# Mutations in a minibinder against a bacterial 2Fe-2S ferredoxin-type protein

The target was a bacterial 2Fe-2S ferredoxin-type domain-containing protein.

Target sequence: MAAELEAFQVTFLLPSGEQPTIPIGREEHIWDAASAAGIKLPAMCHQGYCLTCSARLVDGGEVDQTDSLVYYPEDRDAGFVLPCTGKPRSDLRLRTHQAKQMREFRKGRKLIAPYSWSEE

Starting binder sequence: SLKREIRNLEKKIKEAEKQAKDIDSYSKLSILALAADAMFGMPMSEREKMMRKNARKLKKMSLKQAKKYGKKFVKKMLKMNKKKLKRLKKEAN

Predicted complex (target, then binder):
């Protein structure tokens, strides 16, 4: 089997309390796979910039963020994930709807947190 | 409402100006992010195109070049947004 057929179990910890788990291929964007499985996640830019899709790793794990337009090493170290451009590299447990938390994290570290794409 | 739109635009311009003051301390990634965020006066489709263009340009630049480019680009975007703000305030009167 080619390495591109490798899939990981990804669990989404939703605000509702539901925790669906789906297989996501190593070359699939997490948001797209979730959407195809009927799991509704927030998104806006789909470029790895606006933070609308932000999630956070719960139990560690690895996500390839090289498709993201703006993703800081600090974001990775804090466990933030942008599912719209992120691809799994391990099984993952992702707390979703973390845009406010990621924005606050970036502001506290003097990193650019987008303000122009906020809903308010 | 028109007054809410004016208030939101004022807030975004003020934040962009605040962030731009620190541009000399930014990495190329932060310069790209600031440039992208300053495009709030542009339609979404145009923002996407310009974000990709800026990313390609900044990748090829030294940090010194990127700071110069970023300052110029953000200044241009703020000028455009301030012109829009002035027009909206005139309409509100």
């Amino acid at each position: 089997m080619a390495a591109e057929l490798e899939a990981f179990q990804v669990t989404f910890l939703l605000p509702s309390g539901e925790q669906p788990t789906i297989p996501i291929g190593r070359e699939e964007h997490i948001w797209d796979a979730a959407s195809a499985a009927g799991i509704k996640l927030p998104a806006m830019c789909h470029q790895g910039y606006c933070l609308t899709c932000s999630a956070r790793l719960v139990d560690g794990g690895e996500v390839d963020q090289t498709d993201s337009l703006v993703y800081y090493p600090e974001d990775r170290d804090a466990g933030f994930v942008l599912p719209c451009t992120g691809k799994p590299r391990s099984d993952l447990r992702l707390r979703t709807h973390q845009a406010k938390q990621m924005r606050e994290f970036r502001k506290g570290r003097k990193l650019i947190a987008p303000y122009s794409w906020s809903e308010e | 409402s028109l007054k809410r739109e004016i208030r939101n635009l004022e807030k975004k311009i003020k934040e962009a100006e605040k962030q731009a003051k620190d541009i000399d301390s930014y990495s190329k990634l932060s310069i790209l992010a600031l440039a992208a965020d300053a495009m709030f006066g542009m339609p979404m489709s145009e923002r996407e195109k310009m974000m990709r263009k800026n990313a390609r340009k900044l990748k090829k630049m030294s940090l010194k070049q990127a700071k110069k480019y970023g300052k110029k680009f953000v200044k241009k975007m703020l000028k455009m947004n301030k012109k829009k703000l002035k027009r909206l305030k005139k309409e509100a009167n």

Every structure and outcome here was computed, with each mutant judged on its predicted interface rather than by experiment.

## Helix 2 and its neighbours

The first mutant, L29F, enlarged a leucine on binder helix 2 that lay against target V70 and Y72. Predicted affinity fell sharply. No reliable binding mode emerged, perhaps because the ring was too bulky for that spot.

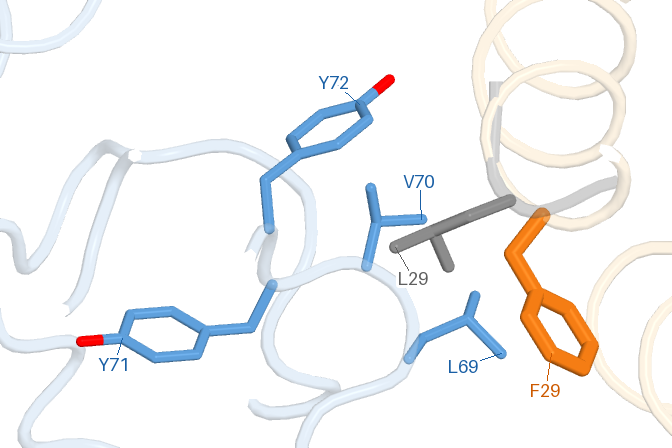
L29F laid onto the earlier pose, with the old side chain gray, the new one orange and target L69, V70, Y71 and Y72 blue. Throughout, dashed lines are the polar contacts of just the one model drawn; a bond that most other predictions lack is treated as absent in the text.

L29K changed the same leucine, and came with A55F at a helix 3 alanine touching target L69. The pair scored below the starting design. K29 kept the leucine's partners and hydrogen-bonded to the backbone of target Y71, while F55 still met L69. Partly burying a charge may have been costly, but either mutation could have been responsible.

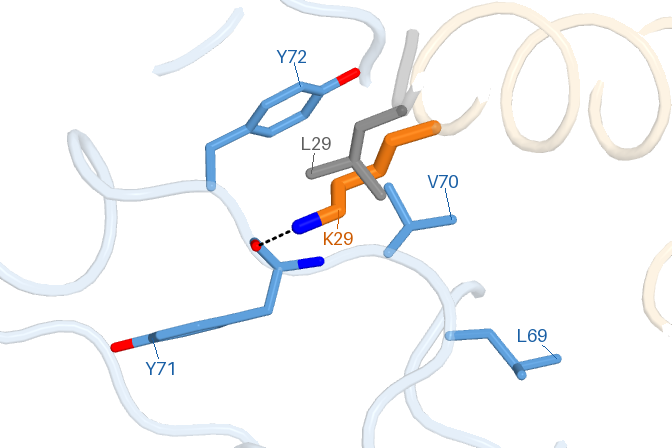
L29K beside target L69, V70, Y71 and Y72.

In the binder loop after helix 2, F40L replaced a ring that rested on target S116. This was a far poorer predicted binder. It could not be placed with confidence, a larger effect than the old contact would explain.

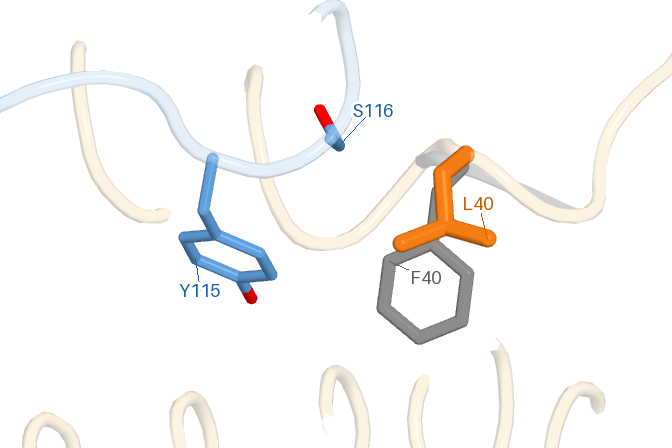
F40L overlaid on the earlier pose, near target Y115 and S116.

## Helix 1 and target Y115

E15F put an aromatic ring in place of a helix 1 glutamate that leaned against target Y115. Predicted binding was greatly reduced. The complex was left poorly defined, suggesting that a nearby tyrosine was not enough to make this a site for ring stacking.

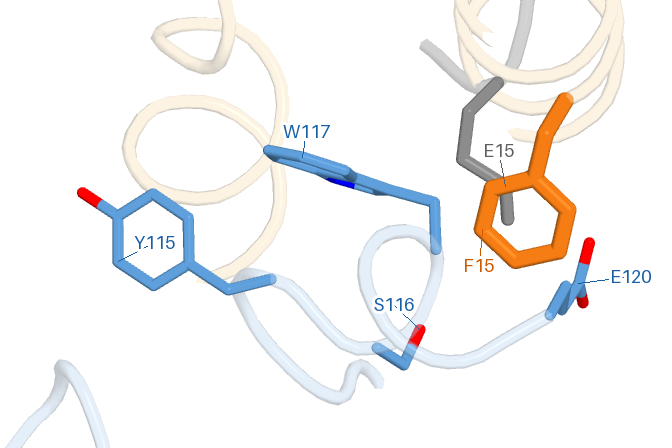
E15F with target Y115, S116, W117 and E120.

K12E and Q19F came together on the same helix, where K12 contacted target Y115 and S116, and Q19 only grazed target I112 and Y115. The mutant scored below the working design, still the starting sequence. Its placement was uncertain, and the charge reversal could not be separated from the added ring.

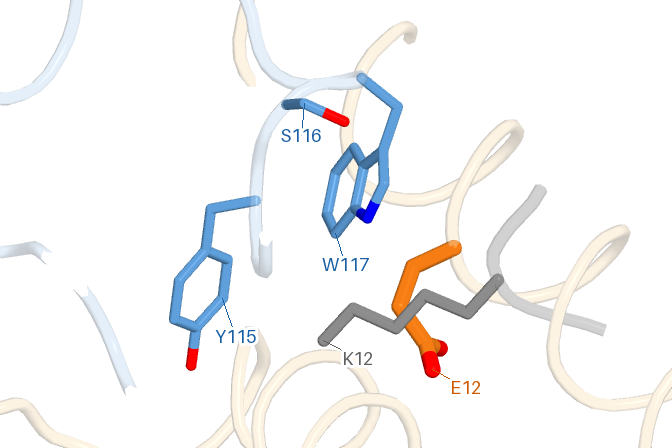
K12E near target Y115, S116 and W117.

## The polar residues of helix 2

Binder S30 hydrogen-bonded to target Y72, and S30F exchanged its hydroxyl for a phenyl ring. The mutation was predicted to be severely damaging. No convincing complex formed, plausibly because the bond was lost and a large group had been forced into a small space.

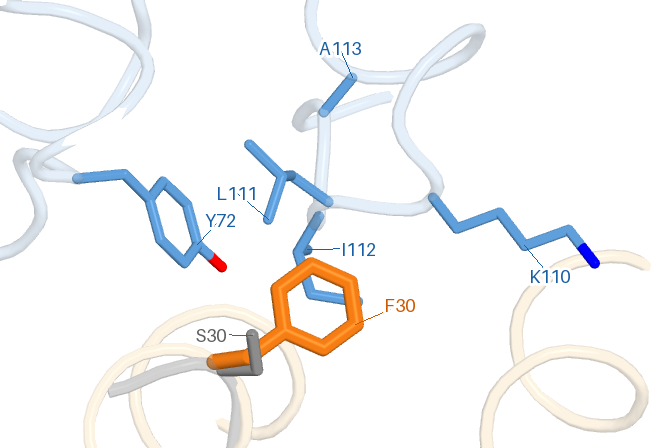
S30F laid onto the earlier pose, among target Y72, K110, L111, I112 and A113.

D37Q lengthened and neutralized a well-connected aspartate, which lay against target P114 and Y115 and hydrogen-bonded with Y49, Y115 and S116. Predicted affinity rose substantially, and this became the working design. Q37 kept a bond to the Y115 backbone and lay against target P114 and W117. Binder K12 and E15 also reached W117, and binder A36 gained a backbone hydrogen bond to Y115. A neutral amide is probably cheaper to bury against this loop than a carboxylate, even at the price of some hydrogen bonds.

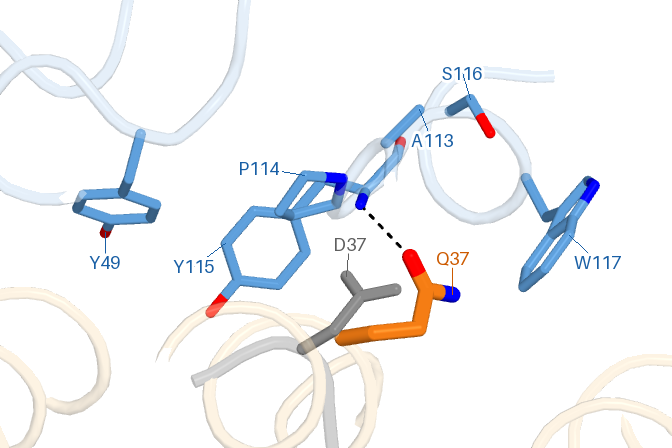
D37Q with target Y49 and the stretch from A113 to W117.

## Packing around target Y49, L69 and I112

The next mutant combined A33L, at a helix 2 alanine touching target V70 and I112, with M51V, at a helix 3 methionine touching target Y49 and L69. It scored far below the working design. No dependable pose remained. Leucine may have crowded the helix off the target, valine may have fitted its site poorly, or both.

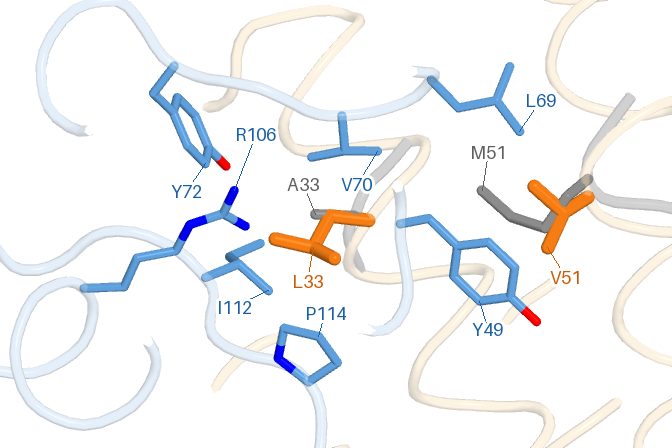
A33L and M51V with target residues including Y49, L69, V70 and I112.

M51I altered only the methionine spanning target Y49 and L69. Predicted binding was reduced. I51 held on to Y49 but lost L69, as did binder L32, so a side chain branched close to the backbone may have disturbed the local packing.

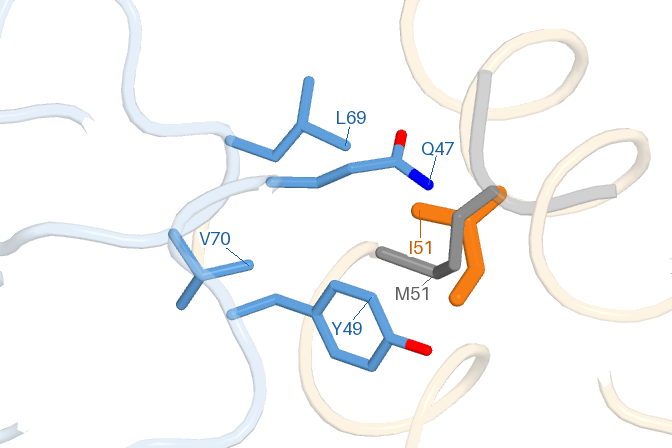
M51I beside target Q47, Y49, L69 and V70.

Q19I made a hydrophobic residue of the helix 1 glutamine that just brushed target I112. The result was a much poorer predicted binder. Its position on the target was unresolved, which so marginal a contact does not explain.

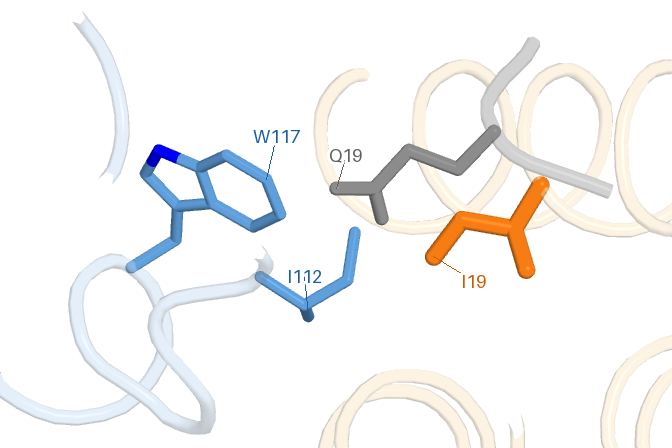
Q19I overlaid on the earlier pose, with target I112 and W117.

## Around target W117 and Y72

K12S shortened the helix 1 lysine, which by now lay on target W117. Predicted binding improved, and the mutation joined D37Q in the working design. S12 still touched W117, binder K11 now did too, and Q37 hydrogen-bonded to it, while binder N8 reached target S118. The smaller residue may have let the target's tail settle against the helix.

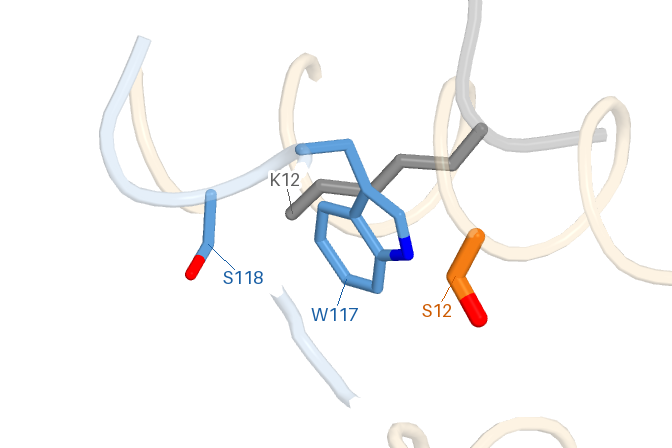
K12S next to target W117 and S118.

S30R placed a long, charged side chain where the binder's serine bonded to target Y72. Predicted affinity dropped steeply. As with phenylalanine, there was no trustworthy pose. Since arginine can donate hydrogen bonds, size or geometry seemed the likelier shared problem.

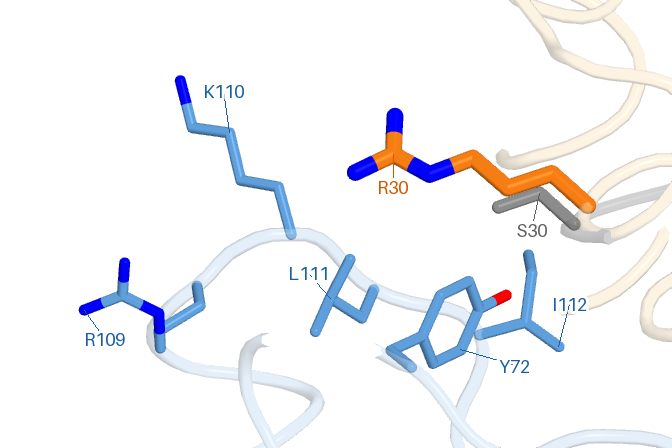
S30R among target Y72, R109, K110, L111 and I112.

F40I returned to the binder's loop phenylalanine, now resting on target Y115 and W117. The mutation was predicted to be tolerated, with essentially no change, and was not kept. I40 retained both partners, although the N8 contact with target S118 and the Q37 bond to W117 disappeared. The ring thus looked dispensable here, and the contrast with F40L could reflect side-chain shape or the intervening mutations.

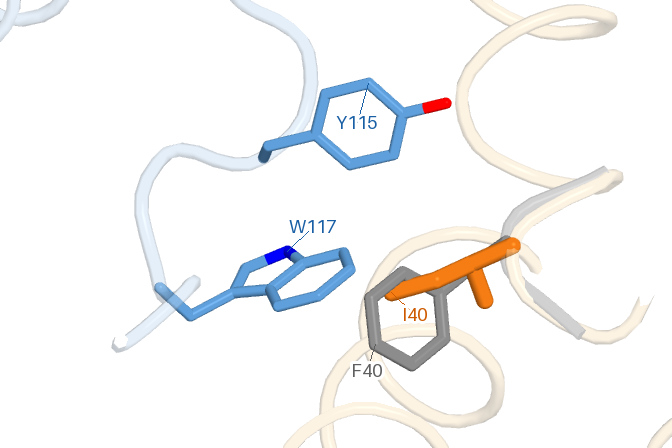
F40I against target Y115 and W117.

L32F and Q37P were paired on helix 2, where L32 contacted target L69 and V70, and Q37 touched target P114 and bonded to W117. Together they were predicted to be highly damaging. The binder found no well-defined placement. Proline would remove the side-chain amide and could distort the helix, though the larger residue at 32 may also have contributed.

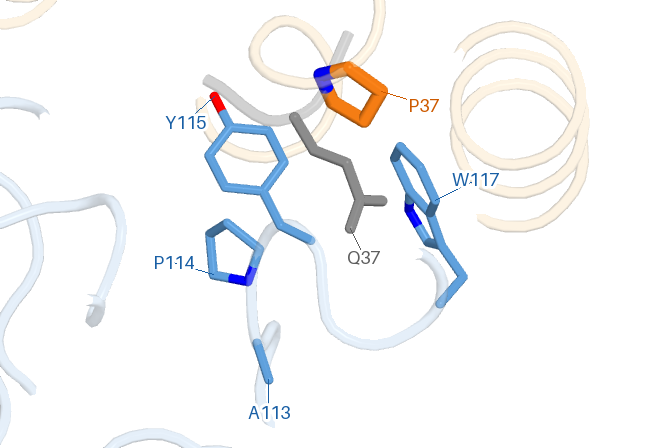
Q37P laid onto the earlier pose, with target A113, P114, Y115 and W117.

## Helix 3 and target C45 to Y49

F40G removed the loop side chain lying on target Y115 and W117, while E48N replaced a helix 3 glutamate that touched target Q47 and shared a backbone hydrogen bond with it. This was a better predicted binder, and both mutations entered the working design. G40 hardly reached W117, but N48 hydrogen-bonded to target Y49 and the C45 backbone while staying against Q47. Binder A36 gained contact with target P114, and binder M44 with C45. The short amide may have suited this target loop, and glycine may have relaxed the binder's turn, but neither was tested alone.

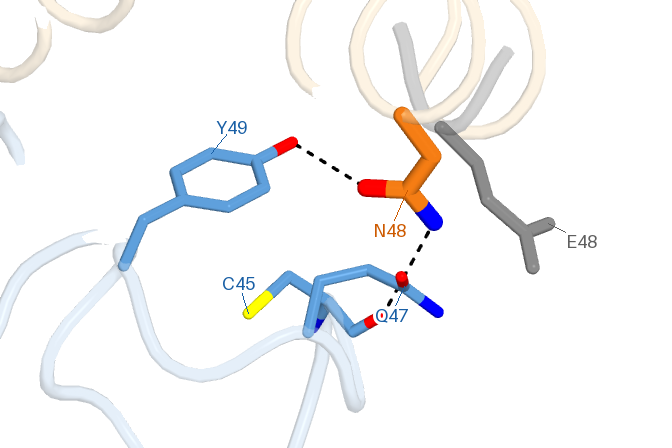
E48N with target C45, Q47 and Y49.

Q19I was then combined with M51L, at a stage when binder Q19 rested on target I112 and binder M51 on target Y49. Predicted binding was about unchanged, so the working design stood. I19 kept I112, L51 touched target L69 as well as Y49, and binder R52 bonded to target Q47. Leucine may suit the helix better than isoleucine or valine at 51. Why Q19I was now tolerated was unclear, as both its partner mutation and the background differed.

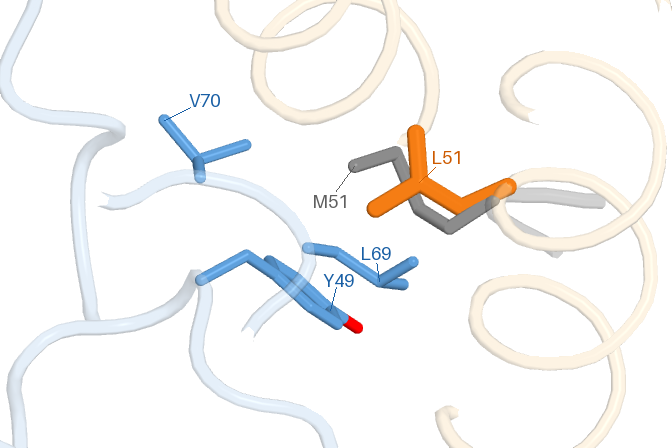
M51L beside target Y49, L69 and V70.

## The whole interface

The best design overall carried K12S, D37Q, F40G and E48N. It scored far above the start, with a confidently predicted interface.

Final binder sequence: SLKREIRNLEKSIKEAEKQAKDIDSYSKLSILALAAQAMGGMPMSERNKMMRKNARKLKKMSLKQAKKYGKKFVKKMLKMNKKKLKRLKKEAN

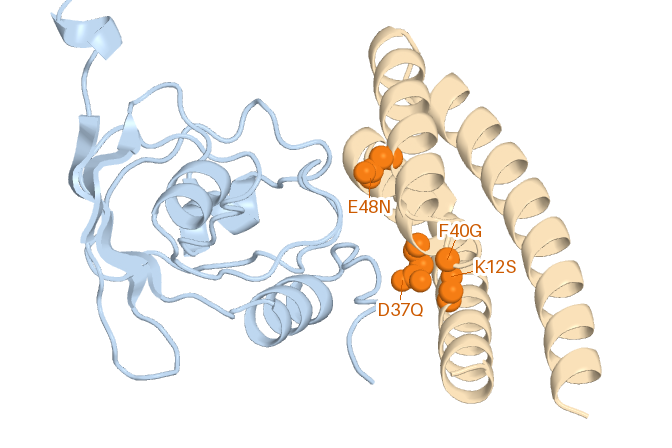
The final complex, with the target pale blue, the binder pale orange and side chains that differ from the start as orange spheres.

The predictions favor a binder that lays helix 2 across the target's loops, with leucines at 29 and 32 against target L69, V70 and Y72, and alanines at 33 and 36 against target V70, I112, Y49 and P114. They favor a small hydrogen-bonding residue at 30 for target Y72 and, most clearly, glutamine over aspartate at 37 for the backbone of target Y115. On the flanks, they prefer serine to lysine at 12 beside target W117, methionine or perhaps leucine at 51 on target Y49, and asparagine at 48 together with glycine at 40.

They disfavor aromatic rings at binder positions 15 and 29, bulky residues at 30 and beta-branching at 51. Leucine at 33, phenylalanine at 32 and proline at 37 are suspect, though seen only in double mutants. Positions 19 and 40 gave different answers in different settings, so changes there are best judged in the design that will carry them.